Fitting a nanobody to an ArsR/SmtB repressor surface

How does a protein grip a surface that is both greasy and charged? Our target, an ArsR/SmtB family transcription factor from Bacillales, presents helices with hydrocarbon side chains beside acidic and basic groups. A binder must cover the former without stranding the latter away from water.

Here is the target: MNENIAKIASLISDTSRATILVHLMDGRAHPATKLAHVAKIKPQTASFHLNKLYEAQIVEVEKHGRHRYYKLTNHELAESLEKLLYIAPCEPIRSFKQAKANKKIQY

And here is the starting nanobody: QVKLEESGGGLVQAGGSLRLSCAASGRTDGIYLYGWFRQTPGKERELVAAIFWSSGRTHYADSVKGRFTISRDNAKSTVYLQMNSLKPEDTAVYYCAARDVSTGLSYWGPGTQVTVSS

Computed backbone of the complex, before any changes:
């Protein structure tokens, strides 16, 4: 249990892997090339991240000829990740104008 | 950078309807959650509705359930809030917000006024 929690947290702590996971939350299978594009990383780097997720049983792989498609293993995982993302703290930036005004007001 | 711009606010009589739009532009690939918040003077912003971009799953404040509907248009990078059966208590500035997993930042629009007259 505790090792599983630490493993899951480690997997989502990388921003490229987190971006990939966010795009998999529609429950559909996506080609590795699309996931690399949305995460703005090279295909080799995307393959590395997807393999880490596959080895951890976070994603499944479907092969269609030479192409690999990835999806989340189950919907409970997707819901759990969404709940984590929902409660996760984020730095508040309202707009470019508002962010500049907030900086001046603080100091 | 992500820019959010709300539209569709205005004055409406109680019982009426309004539809708010939030257009997102810039680097939106990391946005996983959009929300509508509202604020009255002297109070903290409160969540009205939220939608997860990829799954389409939604959340609503109890005070608006059954009256408001959040939705999205993936092709236009636009989020909507359909507000029906409006009450004077719904009078507020409504803000669109977005959360980005890649930057760890939340982005906010400048807000749009909704005024519901009794």
């Amino acid at each position: 249990m505790n090792e599983n929690i630490a493993k899951i947290a480690s997997l989502i702590s990388d921003t490229s892997r987190a971006t990939i996971l966010v795009h998999l939350m529609d429950g559909r299978a996506h080609p590795a090339t699309k996931l690399a594009h949305v995460a703005k990383i090279k295909p080799q780097t995307a393959s590395f991240h997807l393999n880490k997720l596959y080895e951890a049983q976070i994603v499944e792989v479907e092969k269609h000829g030479r192409h690999r498609y990835y999806k989340l293993t189950n919907h409970e995982l997707a819901e759990s990740l969404e709940k984590l993302l929902y409660i996760a703290p984020c730095e508040p930036i309202r707009s470019f104008k508002q962010a500049k005004a907030n900086k001046k007001i603080q100091y | 950078q992500v820019k959010l711009e709300e539209s569709g606010g205005g004055l409406v009589q109680a019982g009426g309807s309004l539809r708010l739009s939030c257009a997102a532009s810039g680097r939106t690939d990391g946005i996983y959650l959009y929300g509508w918040f509202r604020q009255t003077p002297g109070k903290e912003r409160e969540l009205v509705a939220a939608i997860f971009w990829s799954s389409g799953r939604t959340h609503y404040a109890d005070s608006v359930k059954g009256r408001f509907t959040i939705s999205r248009d993936n092709a236009k990078s636009t989020v909507y809030l359909q507000m029906n059966s409006l009450k004077p208590e719904d009078t507020a500035v409504y803000y669109c917000a977005a959360r980005d997993v890649s930057t760890g930042l939340s982005y906010w629009g400048p807000g749009t006024q909704v005024t519901v007259s009794s």

Numbering is sequential along each chain, not an antibody scheme. Every structure and outcome here is a computed prediction, untested by experiment.

Initially, the binder's CDR1 reaches target His23 and Lys40, CDR2 faces target Glu79, Glu82 and Tyr86, and CDR3 covers target Ala18, Thr19 and Val22. Each design is compared with the best so far, the parent. Edits carry forward only when a design becomes the parent.

We begin with p.Ile31Met, p.Arg57Tyr and p.Arg99Ile, together computed to be strongly unfavorable. No reliable pose emerges. In the parent, Arg57 forms salt bridges with target Glu79 and Glu82, and Arg99 hydrogen-bonds to the target backbone at Leu85, Tyr86 and Ala88. Losing either arginine could be costly.

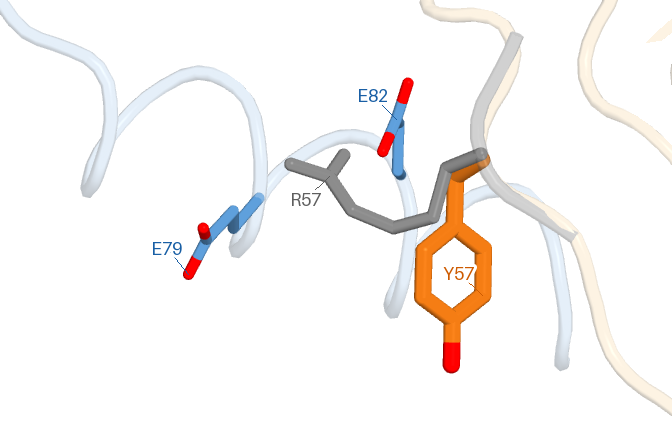
The edit p.Arg57Tyr, overlaid on the parent's pose by target Glu79 and Glu82, with the old side chain gray, the new orange and target residues blue. Each close-up shows one of several predicted models, with close polar atoms joined by dashes; the description keeps to bonds found in a majority of the models.

In CDR3, p.Ser102Thr is computed to be neutral. Serine grazes target Thr15 and Thr19, while threonine, a methyl larger, rests against Thr19 without evident benefit.

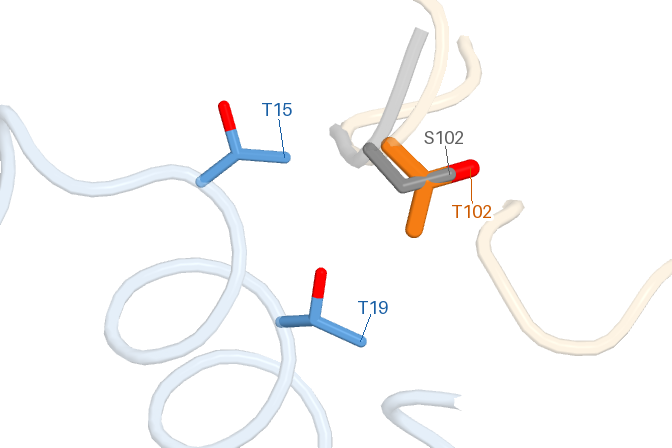
The edit p.Ser102Thr beside target Thr15 and Thr19.

Next door, p.Val101Ile is computed to be favorable. The binder shifts, and the longer side chain keeps target Ala18 and Thr19 while trading Val22 for Leu85. The extra carbon probably fills this largely nonpolar patch better. This design becomes the parent.

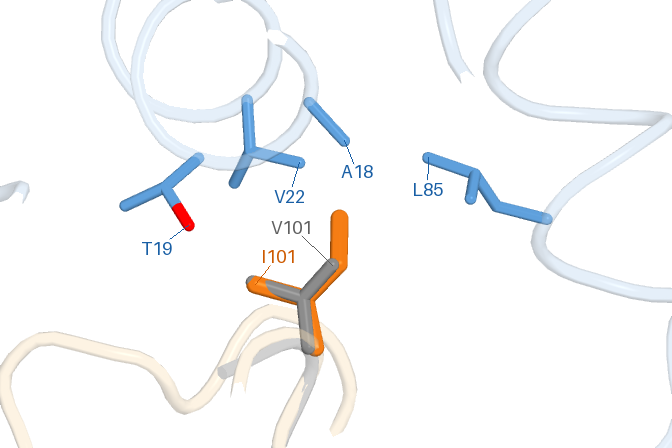
The edit p.Val101Ile among target Ala18, Thr19, Val22 and Leu85, with the old binder overlaid on the new pose.

With p.Ser106Glu, the computed outcome is essentially unchanged. Serine only brushes target Cys90 and Glu91. Glutamate hydrogen-bonds to Glu91, but backbone to backbone, which requires no particular side chain.

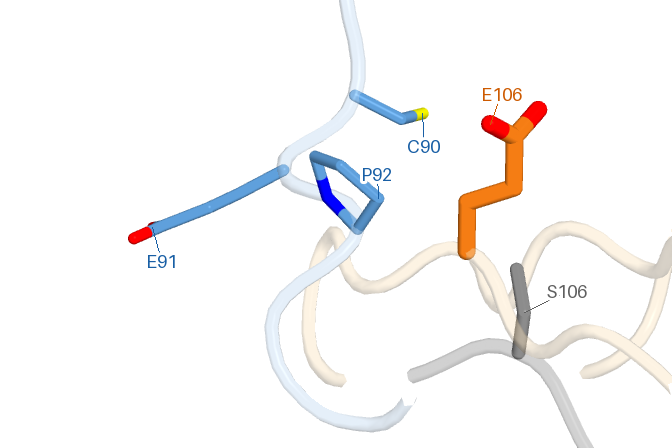
The edit p.Ser106Glu near target Cys90, Glu91 and Pro92.

The combination of p.Ser54Tyr, p.Arg57His and p.Ile101Leu is computed to be favorable. In CDR2, Ser54 bonded to the backbone of target Val22; tyrosine instead lies against Val22 and His23 and hydrogen-bonds to His23. His57 gives up the salt bridges but touches target Glu79 and hydrogen-bonds to Glu82. Leu101 adds target Val22 to its patch. Broader packing may explain the gain, though no edit can take sole credit. All three carry forward in the new parent.

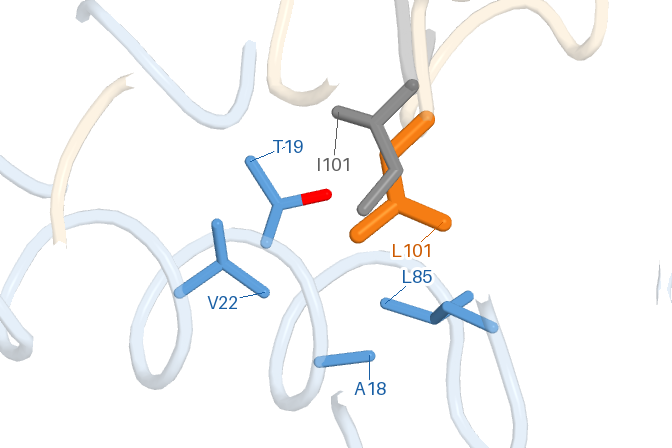
The edit p.Ile101Leu among target Ala18, Thr19, Val22 and Leu85.

Taken together, p.Tyr54Val, p.His57Arg and p.Ser106Thr are computed to be unfavorable. Val54 touches target Val22, His23, Met25 and Asp26, but lacks the ring and its hydrogen bond. Arg57 recovers its salt bridges, and Thr106 stays peripheral. Restoring charge pairs evidently does not guarantee a gain.

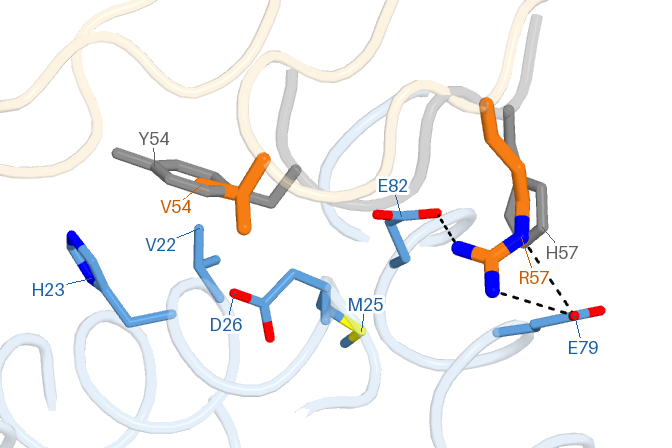
The edits p.Tyr54Val and p.His57Arg near target Val22, His23, Glu79 and Glu82.

For p.Arg99Asp, p.Leu101Val and p.Ser106Thr, the result is computed to be strongly unfavorable. Aspartate cannot donate arginine's hydrogen bonds to the backbone of target Leu85 and Ala88, and sits against target Phe96 instead. Val101 loses target Leu85, and Thr106 has no lasting contact. The first two losses seem the likelier causes.

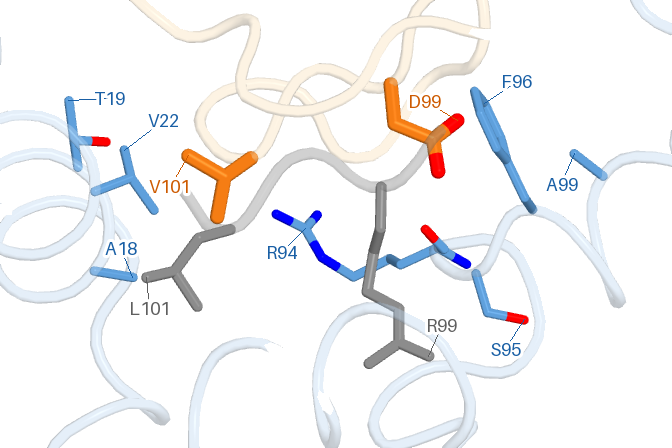
The edits p.Leu101Val and p.Arg99Asp with target Ala18, Thr19, Val22 and Phe96.

Now come p.Arg27Ile, p.Phe52Tyr and p.Ser55Arg, computed to be markedly unfavorable, with no dependable pose. Removing Arg27 should ease repulsion from target Lys40. However, Phe52 lies against target Glu82 and Tyr86, and Ser55 touches Met25 and bonds to Glu82, so larger replacements may crowd this area.

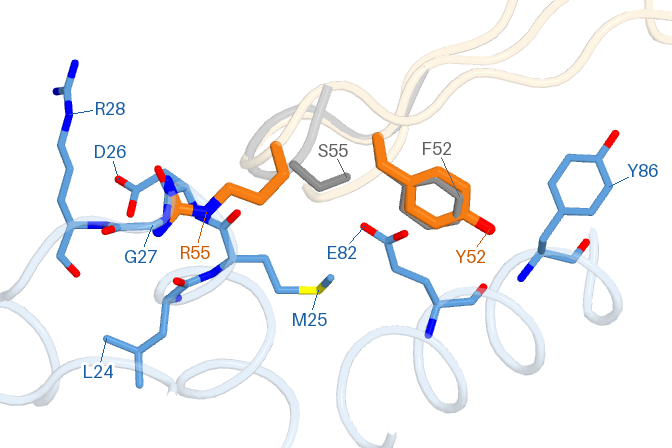
The edits p.Ser55Arg and p.Phe52Tyr, overlaid on the parent's pose near target Met25, Glu82 and Tyr86.

A design with p.Tyr54Phe, p.Ser55Asp and p.Arg99Lys is computed to be strongly unfavorable. Its placement is uncertain, so we reason from the parent. Phe54 drops the hydroxyl, Asp55 would bring negative charge to target Glu82, and Lys99 keeps arginine's charge without its broad hydrogen-bonding group.

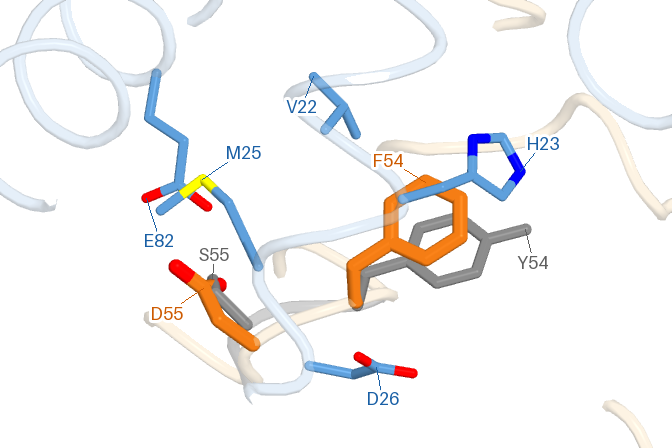
The edits p.Tyr54Phe and p.Ser55Asp, overlaid on the parent's pose near target His23, Met25 and Glu82.

In CDR1, p.Asp29Glu is computed to make little difference. Aspartate hydrogen-bonds to target His37 and, through backbone, to His23, whereas glutamate merely skims His37 and Val38. Those bonds appear dispensable here.

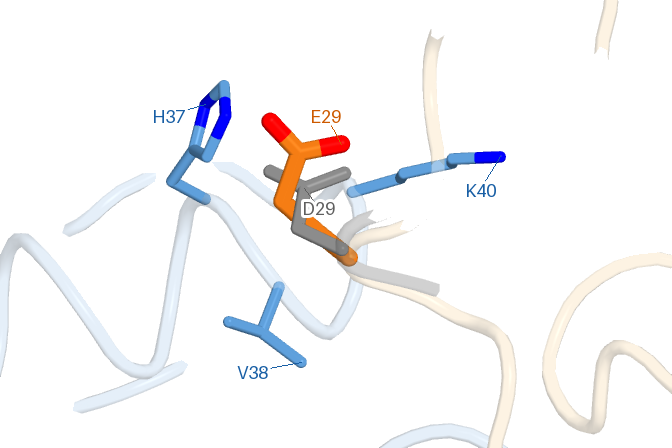
The edit p.Asp29Glu near target His37, Val38 and Lys40.

Combining p.Ser55Arg, p.Leu101Phe and p.Leu105Phe is computed to be very unfavorable. No convincing complex forms. Leu105 hardly meets the target, so suspicion falls on arginine displacing serine's bond to target Glu82, or on a rigid ring overfilling the patch around target Val22 and Leu85.

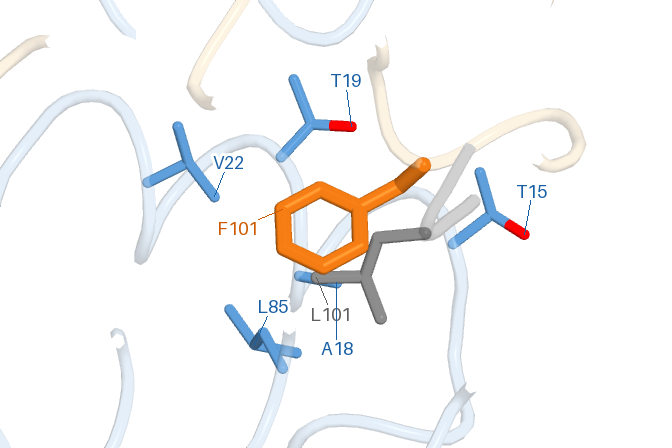
The edit p.Leu101Phe among target Thr15, Ala18, Thr19, Val22 and Leu85.

The set p.Gly30Asp, p.Tyr54Arg and p.Leu101Tyr is computed to be strongly unfavorable. Asp30 gains a salt bridge to target Lys40 where glycine had no stable contact. Arg54 still bonds to target His23 but leaves Val22, and Tyr101 retains only target Thr19. The new charge pair apparently cannot repay the lost nonpolar packing.

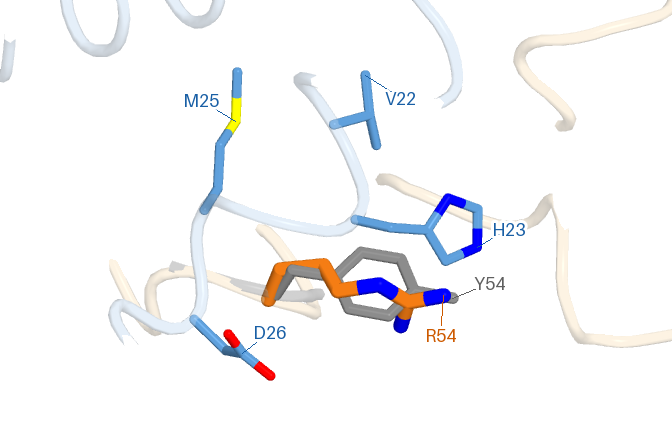
The edit p.Tyr54Arg near target Val22, His23, Met25 and Asp26.

Next, p.Gly30Asn, p.Tyr54Phe and p.Leu101Ile are computed to be favorable. Asn30 adds hydrogen bonds to target His23 and the Val38 backbone. Phe54 loses the bond to His23 but covers target Val22, His23 and Met25, while Ile101 keeps all of leucine's partners. The pose shifts and the credit is shared, but the hydroxyl at 54 looks unnecessary in this setting. This design becomes the parent.

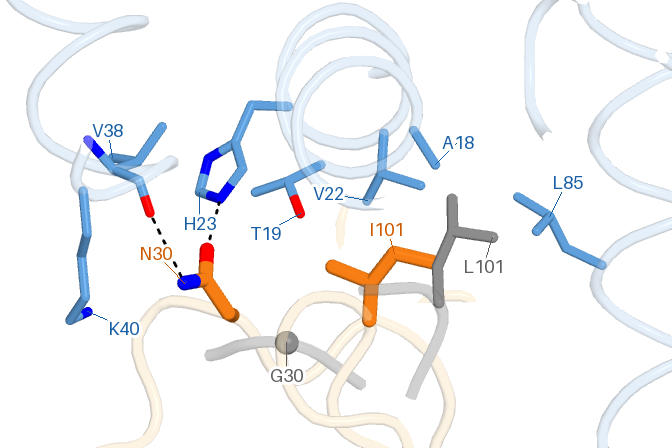
The edits p.Leu101Ile and p.Gly30Asn with target Val22, His23, Val38 and Leu85.

With p.Phe54Arg, p.Ile101Tyr and p.Gly104Glu, the design is computed to be sharply unfavorable and has no trustworthy pose. Gly104 had no persistent contact. The other edits put polar groups where both side chains covered target Val22, repeating a pairing that fared poorly before.

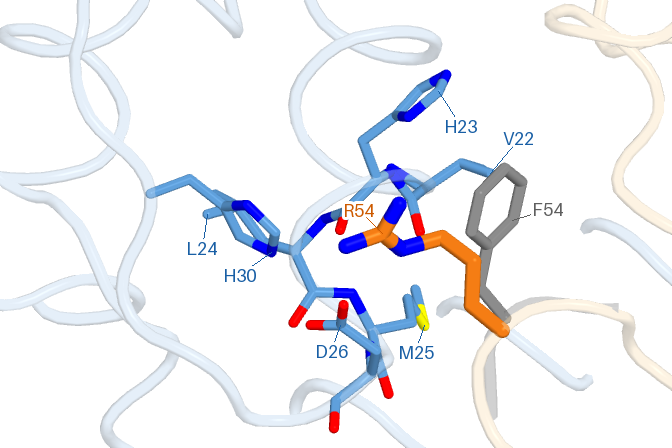
The edit p.Phe54Arg, overlaid on the parent's pose near target Val22, His23 and Met25.

The edits p.Leu33Val, p.Ile101Val and p.Gly104Tyr are computed to be unfavorable. The shorter valines lose target Tyr86 and Leu85, respectively. Tyr104 finds target Thr15, which seemingly does not compensate.

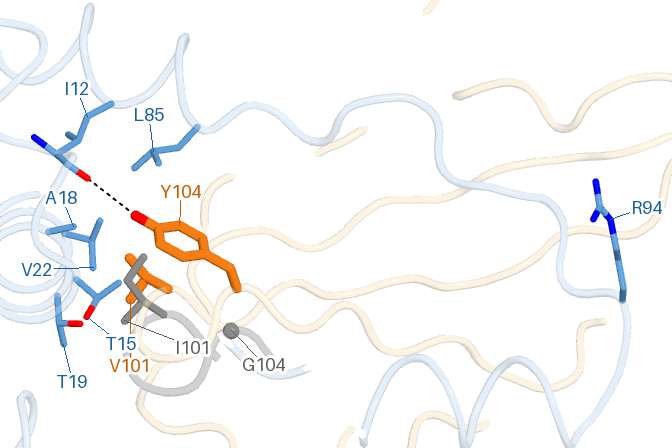
The edits p.Ile101Val and p.Gly104Tyr with target Thr15, Ala18, Val22 and Leu85.

Together, p.Asn30Gln, p.Ile101Pro and p.Leu105Tyr are computed to be strongly unfavorable. Gln30 keeps the bond to the target Val38 backbone but loses His23. Pro101 only grazes target Thr15 and Thr19, and Tyr105 just brushes target Arg94. Vacating the patch at 101 is plausibly the main cost.

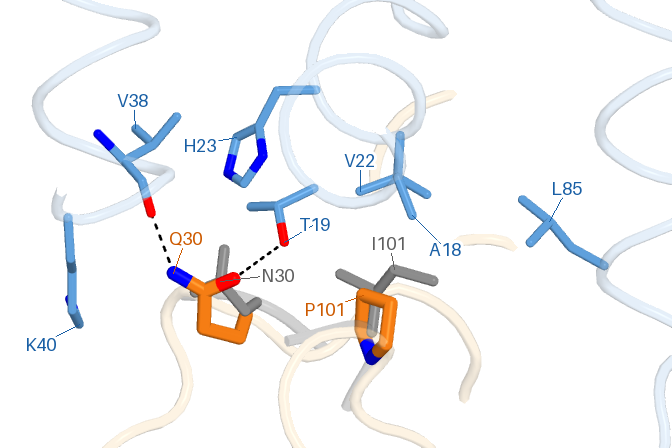
The edits p.Asn30Gln and p.Ile101Pro with target Thr19, His23, Val38 and Leu85.

For p.Phe54Leu, p.Ser102Trp and p.Leu105Asp, the outcome is computed to be heavily unfavorable. Leu54 removes the ring over target Val22, His23 and Met25, Trp102 adds bulk near target Thr15 and Thr19, and Leu105 had no regular partner. Without a credible pose, the contacts cannot settle the cause.

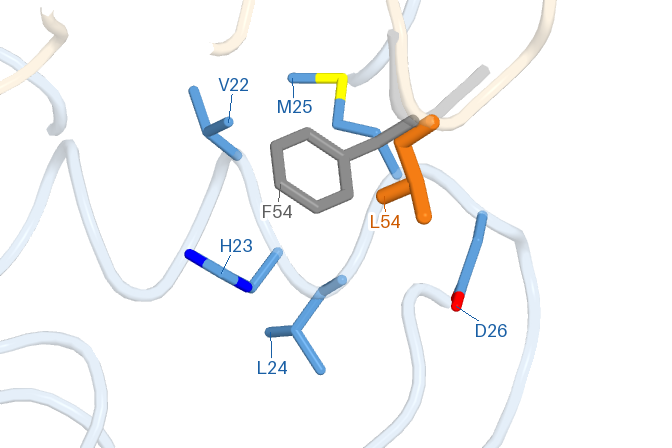
The edit p.Phe54Leu, overlaid on the parent's pose near target Val22, His23 and Met25.

The best design overall carries p.Gly30Asn, p.Ser54Phe, p.Arg57His and p.Val101Ile. It is computed to be far more favorable than the start, with moderate confidence in its interface.

Its sequence is: QVKLEESGGGLVQAGGSLRLSCAASGRTDNIYLYGWFRQTPGKERELVAAIFWFSGHTHYADSVKGRFTISRDNAKSTVYLQMNSLKPEDTAVYYCAARDISTGLSYWGPGTQVTVSS

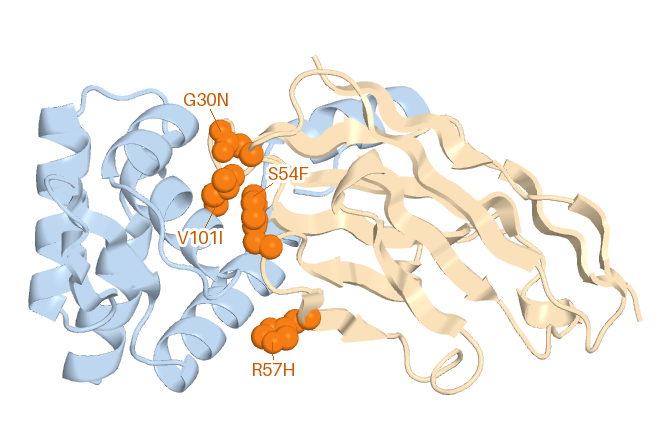
The final complex, with the target pale blue, the binder pale orange and side chains that differ from the start as orange spheres.

So what does this target want? The predictions favor isoleucine or leucine at binder position 101, spanning target Ala18, Thr19, Val22 and Leu85, and an aromatic ring at 54 over target Val22 and His23. Around these, they favor Asn30 bonding to target His23 and Val38, Ser55 and His57 bonding to target Glu82, Leu33 and Phe52 against target Tyr86, and Arg99 reaching the target backbone at Ala88. Most of these preferences are inferred from combined edits.

The predictions disfavor designs with valine, proline or an aromatic at 101, arginine at 54, charge at 55, or a replacement for Arg99. The single edits at 29, 102 and 106 change little, and added salt bridges do not appear to make up for lost packing.